Student: The target is a phosphoesterase from Bacillota, possibly just one domain, and the binder is a nanobody.

Target sequence: MRLGVISDTHGVLRDEVIKNLEGCDYIIHAGDVGGEEIIKRLDKIARTFVVRGNNDGDSWGIKLPYYKEIEMDETLIYVVHKKDDIPSELREVDLVIYGHSHKYSEERIDNIIYLNPGSCGRKRFSLPLTMAIVDINIDRIDIRKIDIEG

Starting nanobody: QVQLQESGGGLVQPGGSLRLSCAASGFTFNNYDDYWVRQAPEKGLEWVSTISSNGGTTYYKDSVKGRFTVSRDNAKNTLYLQMNSLKPEDAAQYYCARLVELNGGNRYKMYRGQGTQVTVSS

Here is the predicted structure of the unmutated complex.
């Protein structure tokens, strides 16, 4: 099972991002989308799971859930926009996906992987543009960082 | 309660065909995507094909495109995989899987069957 993991598009969906998402089974967007049009374009590639970011305050964005739980092949994924909104008690979660900071981060703490794919939309604070590809197998989660040239 | 049950596996010669079926029962929701995955000996699970919740979109692993066809009969709650031009590398345990939306869209869960064996040998 292959997941395309992106965040913080802020209304910009780059062609290089689209190309790297082709062939994914699902797309996870960790929030700060910047409009419904972005999700409509992503849904043409693969089914997209999206959570509300702090800047998704328009009439469409306020309808987005603040978190999602996704269970695939005994792997439990928790998706939320802000790291501070991650619950203190995570019931058997294997992977946490968040965004907000625009900084790619991959940490393993107590058998939980914490992934921020970074931002793949607007360039901000000289941070590089990034995304992640996550391959979920029965016994293994493989994560690949992809740098986006912008 | 919920069940996915694969059938139609067997022994076939290279170049042959098989049709796999996956009978689904006990599901009370209509928002789901269905998958075929396979596991060869000493290998991990490999995705093969997806059919979307509305049945209108199908996806295939590159190595099976043009040879395999996924379909669904909603009236029978049954998923199919037609496998043509079978190769020795297609030999595996084949599983169907279903991703179901739960809890008003905040939770999703994938269910998988017990599998059916496909053997390809001359």
């Amino acid at each position: 099972m292959r997941l395309g993991v992106i965040s913080d598009t802020h209304g910009v969906l780059r062609d290089e991002v689209i190309k790297n998402l082709e062939g994914c089974d699902y797309i996870i967007h960790a929030g700060d989308v910047g409009g419904e049009e972005i999700i409509k374009r992503l849904d043409k590639i693969a089914r997209t799971f999206v959570v509300r970011g702090n800047n998704d305050g328009d009439s469409w964005g306020i309808k987005l859930p603040y978190y999602k739980e996704i269970e695939m092949d005994e792997t439990l994924i928790y998706v939320v926009h802000k790291k501070d909104d991650i619950p203190s008690e995570l019931r058997e979660v294997d992977l946490v996906i968040y965004g907000h900071s625009h900084k790619y981060s991959e940490e393993r703490i107590d058998n939980i992987i914490y992934l921020n794919p970074g931002s793949c939309g607007r360039k901000r604070f000289s941070l590089p543009l990034t995304m992640a590809i996550v391959d979920i197998n029965i016994d293994r989660i493989d994560i690949r960082k992809i740098d986006i040239e912008g | 309660q919920v069940q996915l049950q694969e059938s139609g596996g067997g022994l076939v010669q290279p170049g042959g065909s098989l049709r796999l079926s996956c009978a689904a029962s006990g599901f009370t929701f209509n928002n789901y995507d269905d998958y075929w995955v396979r596991q060869a000996p000493e290998k991990g699970l490999e995705w093969v094909s997806t059919i979307s919740s509305n049945g209108g979109t199908t996806y295939y692993k590159d190595s099976v495109k043009g040879r395999f066809t996924v379909s669904r009969d909603n009236a029978k709650n049954t998923l199919y995989l037609q496998m043509n031009s079978l190769k020795p590398e297609d030999a595996a345990q084949y599983y169907c899987a279903r991703l179901v939306e739960l809890n008003g869209g905040n939770r999703y869960k994938m269910y998988r069957g017990q599998g059916t064996q496909v053997t390809v040998s001359s």

Where is the site?

Tutor: It spans target strands bearing Tyr26, Phe49 and Lys68 to Met72, plus nearby loop and helix residues. All structures and shifts in binding here are computed, not measured. Numbering is sequential along each chain, not by antibody convention. Each step alters the best design so far, the template.

Student: What happens with Ser52 to Arg in CDR2 and Asn106 to Tyr in CDR3?

Tutor: The pair is predicted to boost binding and becomes the template. Ser52 had no stable partner, while Arg52 forms a salt bridge with target Asp43, despite the target's positive Arg47 nearby. Tyr106 trades a hydrogen bond to target Tyr67's backbone for added packing against target Pro65. Either change could be responsible.

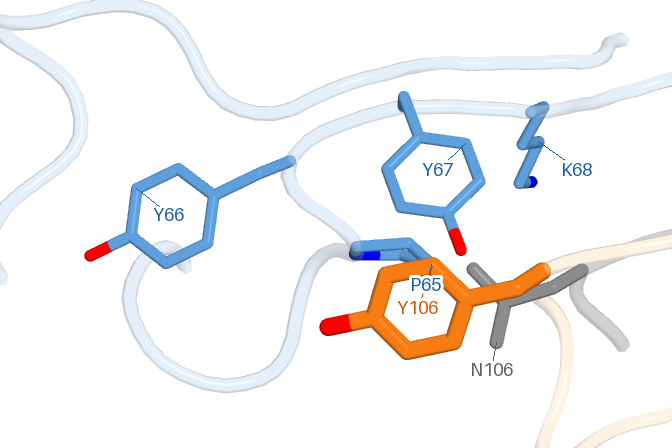
Asn106 to Tyr, with the old side chain gray, the new orange, and target Pro65 to Lys68 blue. In every panel, a dashed line is a polar contact in that particular model; only those that persist from model to model count as bonds in the text.

Student: And Leu99 to Ile in CDR3?

Tutor: It underperforms in silico, so leucine stays. Isoleucine keeps target Phe49 and adds target Tyr26, but binder Tyr59 comes off target Ile45. The contacts offer no clear explanation.

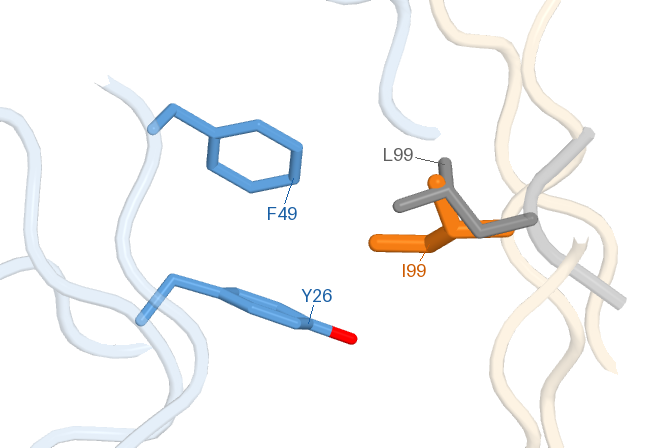
Leu99 to Ile beside target Tyr26 and Phe49.

Student: What about Tyr59 to Phe in CDR2?

Tutor: Predicted binding is about the same, and the template stands. Tyrosine hydrogen-bonds to target Asp43's backbone and lies against target Lys44, Ile45 and Ala46. Phenylalanine only grazes Lys44, suggesting those contacts contribute little.

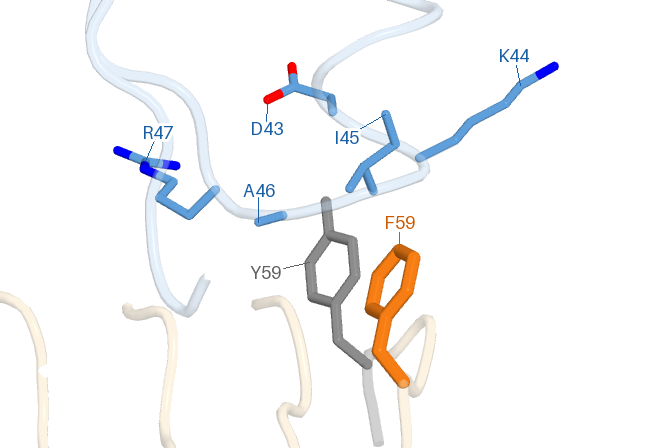
Tyr59 to Phe beside target residues Asp43 through Arg47.

Student: Gly105 to Pro with Tyr108 to Phe, both in CDR3?

Tutor: This is expected to be a weaker binder and is dropped. Pro105 settles against target Pro65, but Phe108 loses target Ile70, and binder Tyr59 loses target Asp43 and Ile45. Either a stiffer loop or the missing hydroxyl might matter.

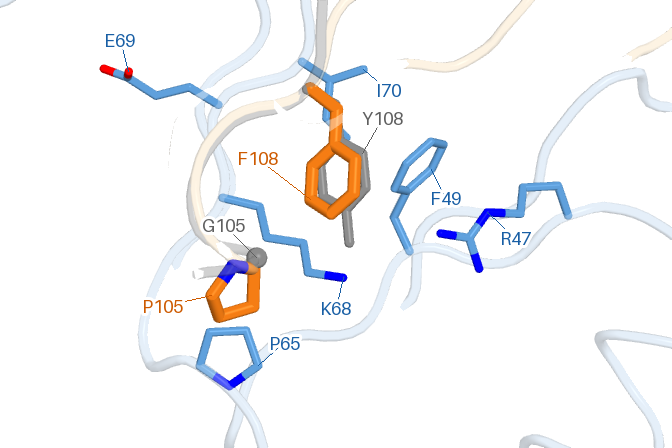
Tyr108 to Phe and Gly105 to Pro, with target Phe49, Pro65, Lys68 and Ile70.

Student: Suppose we take Phe29 to His in CDR1, and Arg52 back to Ser?

Tutor: They are level with the template by the score, and neither is kept. Position 29 has no lasting target contact either way. The salt bridge to target Asp43 disappears without evident cost, hinting that Tyr106 supplied the earlier gain.

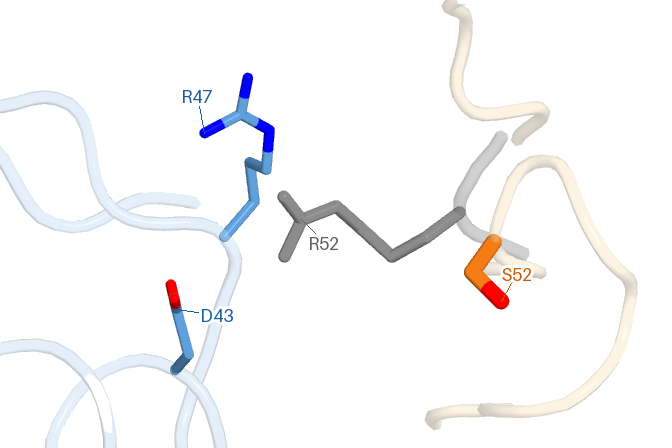
Arg52 to Ser near target Asp43 and Arg47.

Student: How does Tyr106 to Trp fare?

Tutor: It is less likely to bind, by the model, so tyrosine remains. Both rings rest on target Pro65 and Tyr67, and binder Arg107 even gains a salt bridge with target Glu69. The contacts leave this decline unexplained.

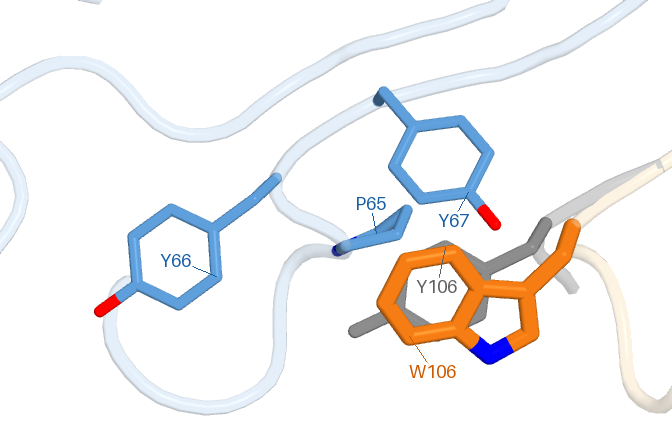
Tyr106 to Trp beside target Pro65, Tyr66 and Tyr67.

Student: And Tyr106 to Met?

Tutor: That is predicted to diminish binding and is set aside. Methionine keeps the local contacts, and binder Lys109 gains a salt bridge with target Glu71. Binder Arg52 and Tyr59 lose target Asp43 and Ile45 respectively, but similar losses were tolerated before, so the cause is uncertain.

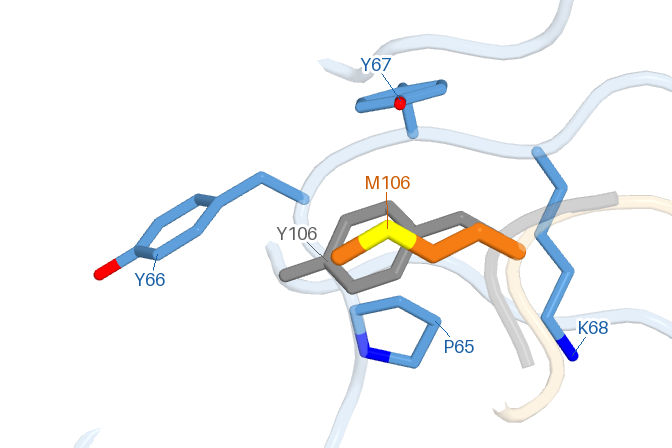
Tyr106 to Met beside target residues Pro65 through Lys68.

Student: What of Gly105 to Thr with Tyr106 to Leu?

Tutor: The pair is inferior by the score and is discarded. Threonine, like glycine, only brushes the target, while leucine gives up target Tyr67. Binder Tyr59 also loses contacts, though Leu99 and Met110 gain some. The loop may need glycine's flexibility, but this step cannot separate the changes.

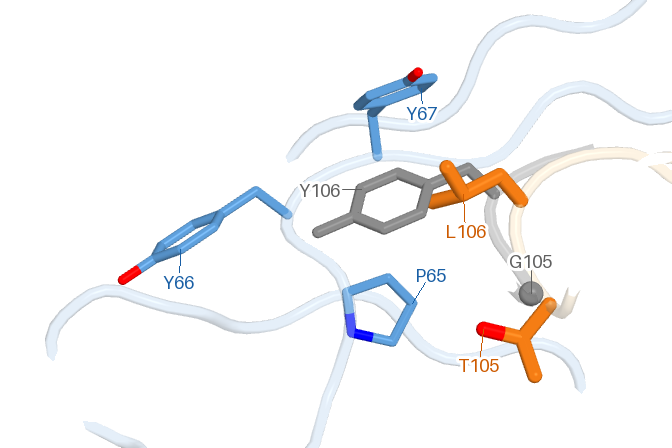
Tyr106 to Leu and Gly105 to Thr, with target Pro65, Tyr66 and Tyr67.

Student: What does Tyr59 to Arg do?

Tutor: It outperforms in silico and enters the template. Arginine exchanges tyrosine's contacts for a hydrogen bond to target Cys24's backbone; its long reach and hydrogen-bond donors plausibly suit exposed carbonyls. Binder Tyr35 and Arg52 gain hydrogen bonds to target Tyr26 and Asp43 respectively, although binder Tyr108 loses target Ile70.

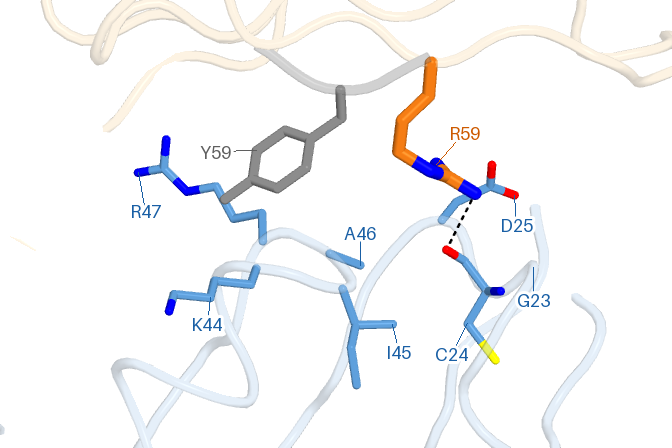
Tyr59 to Arg near target Cys24, Asp25, Ile45 and Ala46.

Student: Asp33 to Ser in CDR1, together with Lys109 to His in CDR3?

Tutor: This is expected to be a far weaker binder, and neither change survives. Asp33 formed a salt bridge with target Arg47, and Lys109 lay against target Glu71. The variant cannot be placed reliably, so lost charge complementarity is only a possible reason.

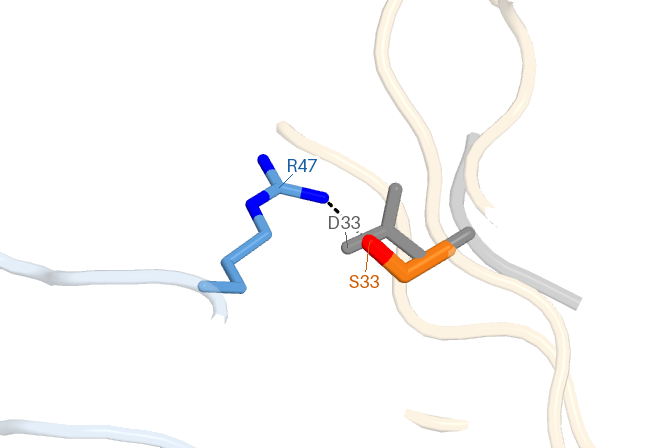
Asp33 to Ser with target Arg47.

Student: What about Tyr106 to Leu alone?

Tutor: Predicted binding hardly moves, and tyrosine is retained. Leucine holds target Pro65 but not Tyr67, and binder Arg52 loses its salt bridge. A ring thus seems dispensable. That casts suspicion on Thr105 earlier, though the template has since changed.

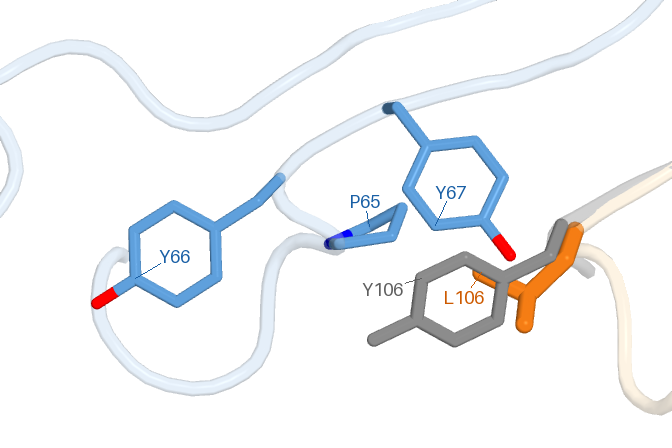
Tyr106 to Leu beside target Pro65, Tyr66 and Tyr67.

Student: And Tyr35 to Trp in CDR1 with Gly104 to Ser in CDR3?

Tutor: The result is more likely to bind, by the model, so both carry forward. Tryptophan preserves the packing and hydrogen bond with target Tyr26, and its broader ring also reaches target Asp25. Binder Tyr108 regains target Ile70, while Arg52's salt bridge goes. Position 104 has no settled contact either way, making Trp35 the likelier, though unproven, contributor.

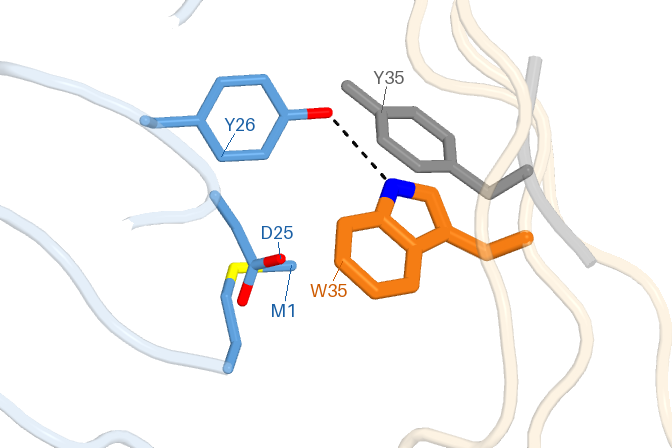
Tyr35 to Trp beside target Met1, Asp25 and Tyr26.

Student: How about Asn103 to His and Arg107 to Asp in CDR3?

Tutor: They underperform badly in silico and are rejected. Asn103 had no regular partner, and Arg107 only skimmed target Glu69. No trustworthy arrangement emerges for the variant, but an aspartate near target Glu69 and Glu71 could be repelled.

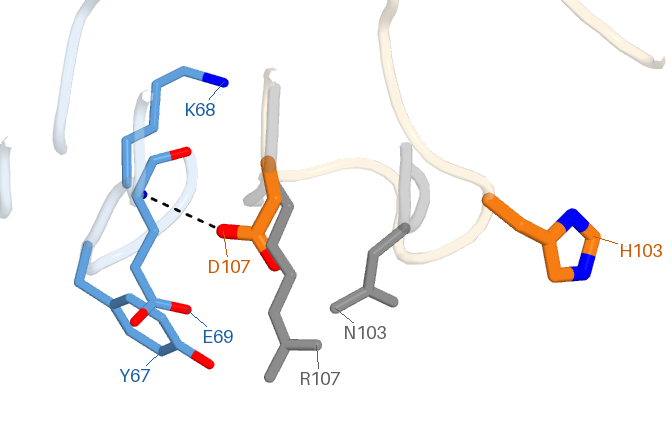
Arg107 to Asp and Asn103 to His, with target Tyr67, Lys68 and Glu69.

Student: Met110 to Pro, also in CDR3?

Tutor: Binding is predicted to diminish, so methionine stays. Proline lacks an amide hydrogen, which probably explains why the backbone hydrogen bond with target Glu71 gives way to simple packing. Binder Trp35 loses contacts and Arg112 its salt bridge with target Asp73, although binder Arg59 gains one with target Asp25.

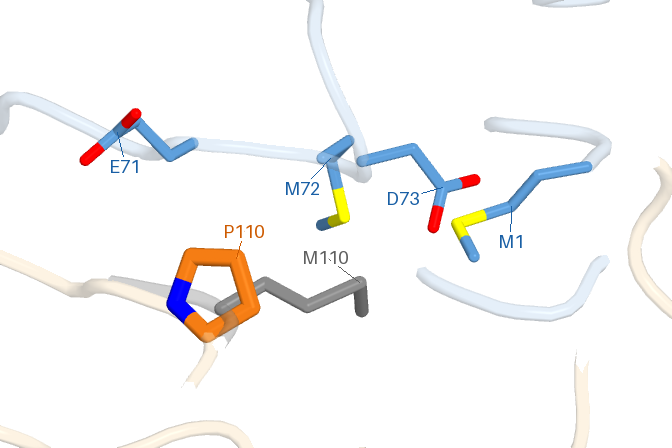
Met110 to Pro near target Met1, Glu71, Met72 and Asp73.

Student: What follows from Thr50 to Glu in CDR2?

Tutor: It is superior by the score and joins the template. Neither residue consistently touches the target, so the effect may be indirect. Binder Arg59 adds a hydrogen bond to target Asp25's backbone and packing against target Ala46. Binder Met110 meets target Tyr26, while binder Leu45 leaves target Ile138.

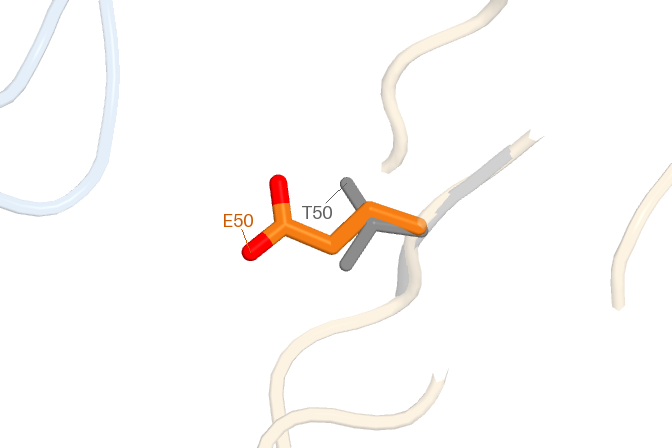
Thr50 to Glu, with the old binder overlaid on the new pose and no target residue close enough to draw.

Student: And Arg59 to Val with Tyr106 to Val?

Tutor: A weaker binder is expected, so the template holds. Short, nonpolar Val59 loses arginine's hydrogen bonds to the target backbone at Cys24, Asp25 and Ile45. Val106 keeps target Tyr67 but loses Pro65. Both losses may count.

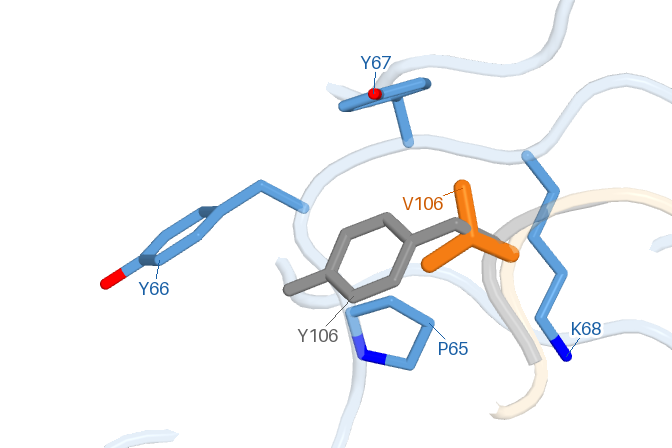
Tyr106 to Val beside target residues Pro65 through Lys68.

Student: What about Arg59 to Tyr and Tyr106 to Asn, their starting residues?

Tutor: That is predicted to diminish binding sharply and is not adopted. Tyr59 merely grazes target Asp43, and Asn106 bonds to target Tyr67's backbone but misses Pro65. Binder Glu101 loses its salt bridge with target Arg47, and binder Arg107 switches from target Glu71 to Glu69, so the disturbance seems to spread.

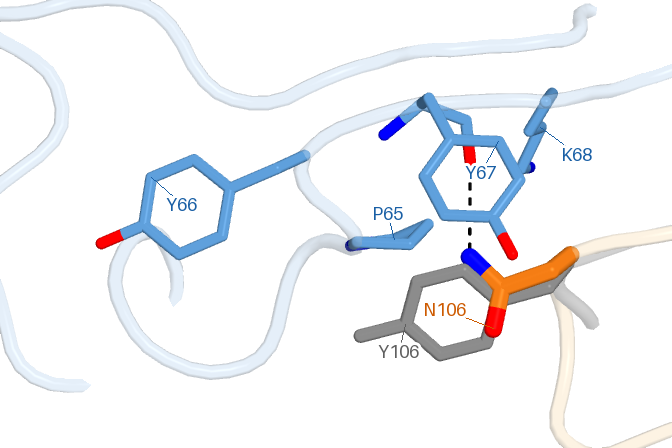
Tyr106 to Asn beside target residues Pro65 through Lys68.

Student: Which design comes out best?

Tutor: The one combining Tyr35 to Trp, Thr50 to Glu, Ser52 to Arg, Tyr59 to Arg, Gly104 to Ser and Asn106 to Tyr. It is expected to be a far stronger binder than the start, and its interface is modelled with confidence.

Final sequence: QVQLQESGGGLVQPGGSLRLSCAASGFTFNNYDDWWVRQAPEKGLEWVSEIRSNGGTTRYKDSVKGRFTVSRDNAKNTLYLQMNSLKPEDAAQYYCARLVELNSGYRYKMYRGQGTQVTVSS

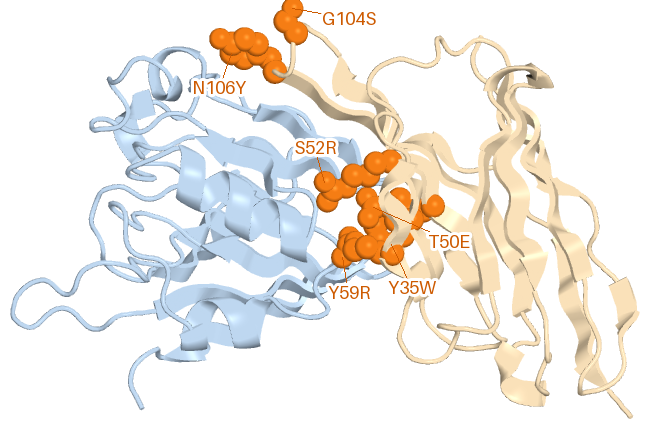
The final complex, with the target pale blue, the binder pale orange, and side chains differing from the start as orange spheres.

Student: So what does this target want from a binder?

Tutor: The predictions favor a CDR3 whose backbone, at positions 106, 108 and 110, pairs with the target strand at Glu69 and Glu71. Binder Tyr108 and Leu99 cover target Phe49. At 106, tyrosine is favored and leucine tolerated, while tryptophan and methionine fare worse.

Around target Asp25 and Tyr26, they favor arginine at binder position 59 to bond with the backbone, and probably tryptophan at 35. Binder Glu50 appears to help indirectly. Charges are best kept complementary: binder Asp33 and Glu101 face target Arg47, while binder Arg107 and Arg112 face target Glu71 and Asp73.

They disfavor proline at 110 and isoleucine at 99. On the less certain evidence of paired changes, they also argue against an acid at 107 and against replacing binder Asp33, Gly105, Tyr108 or Lys109.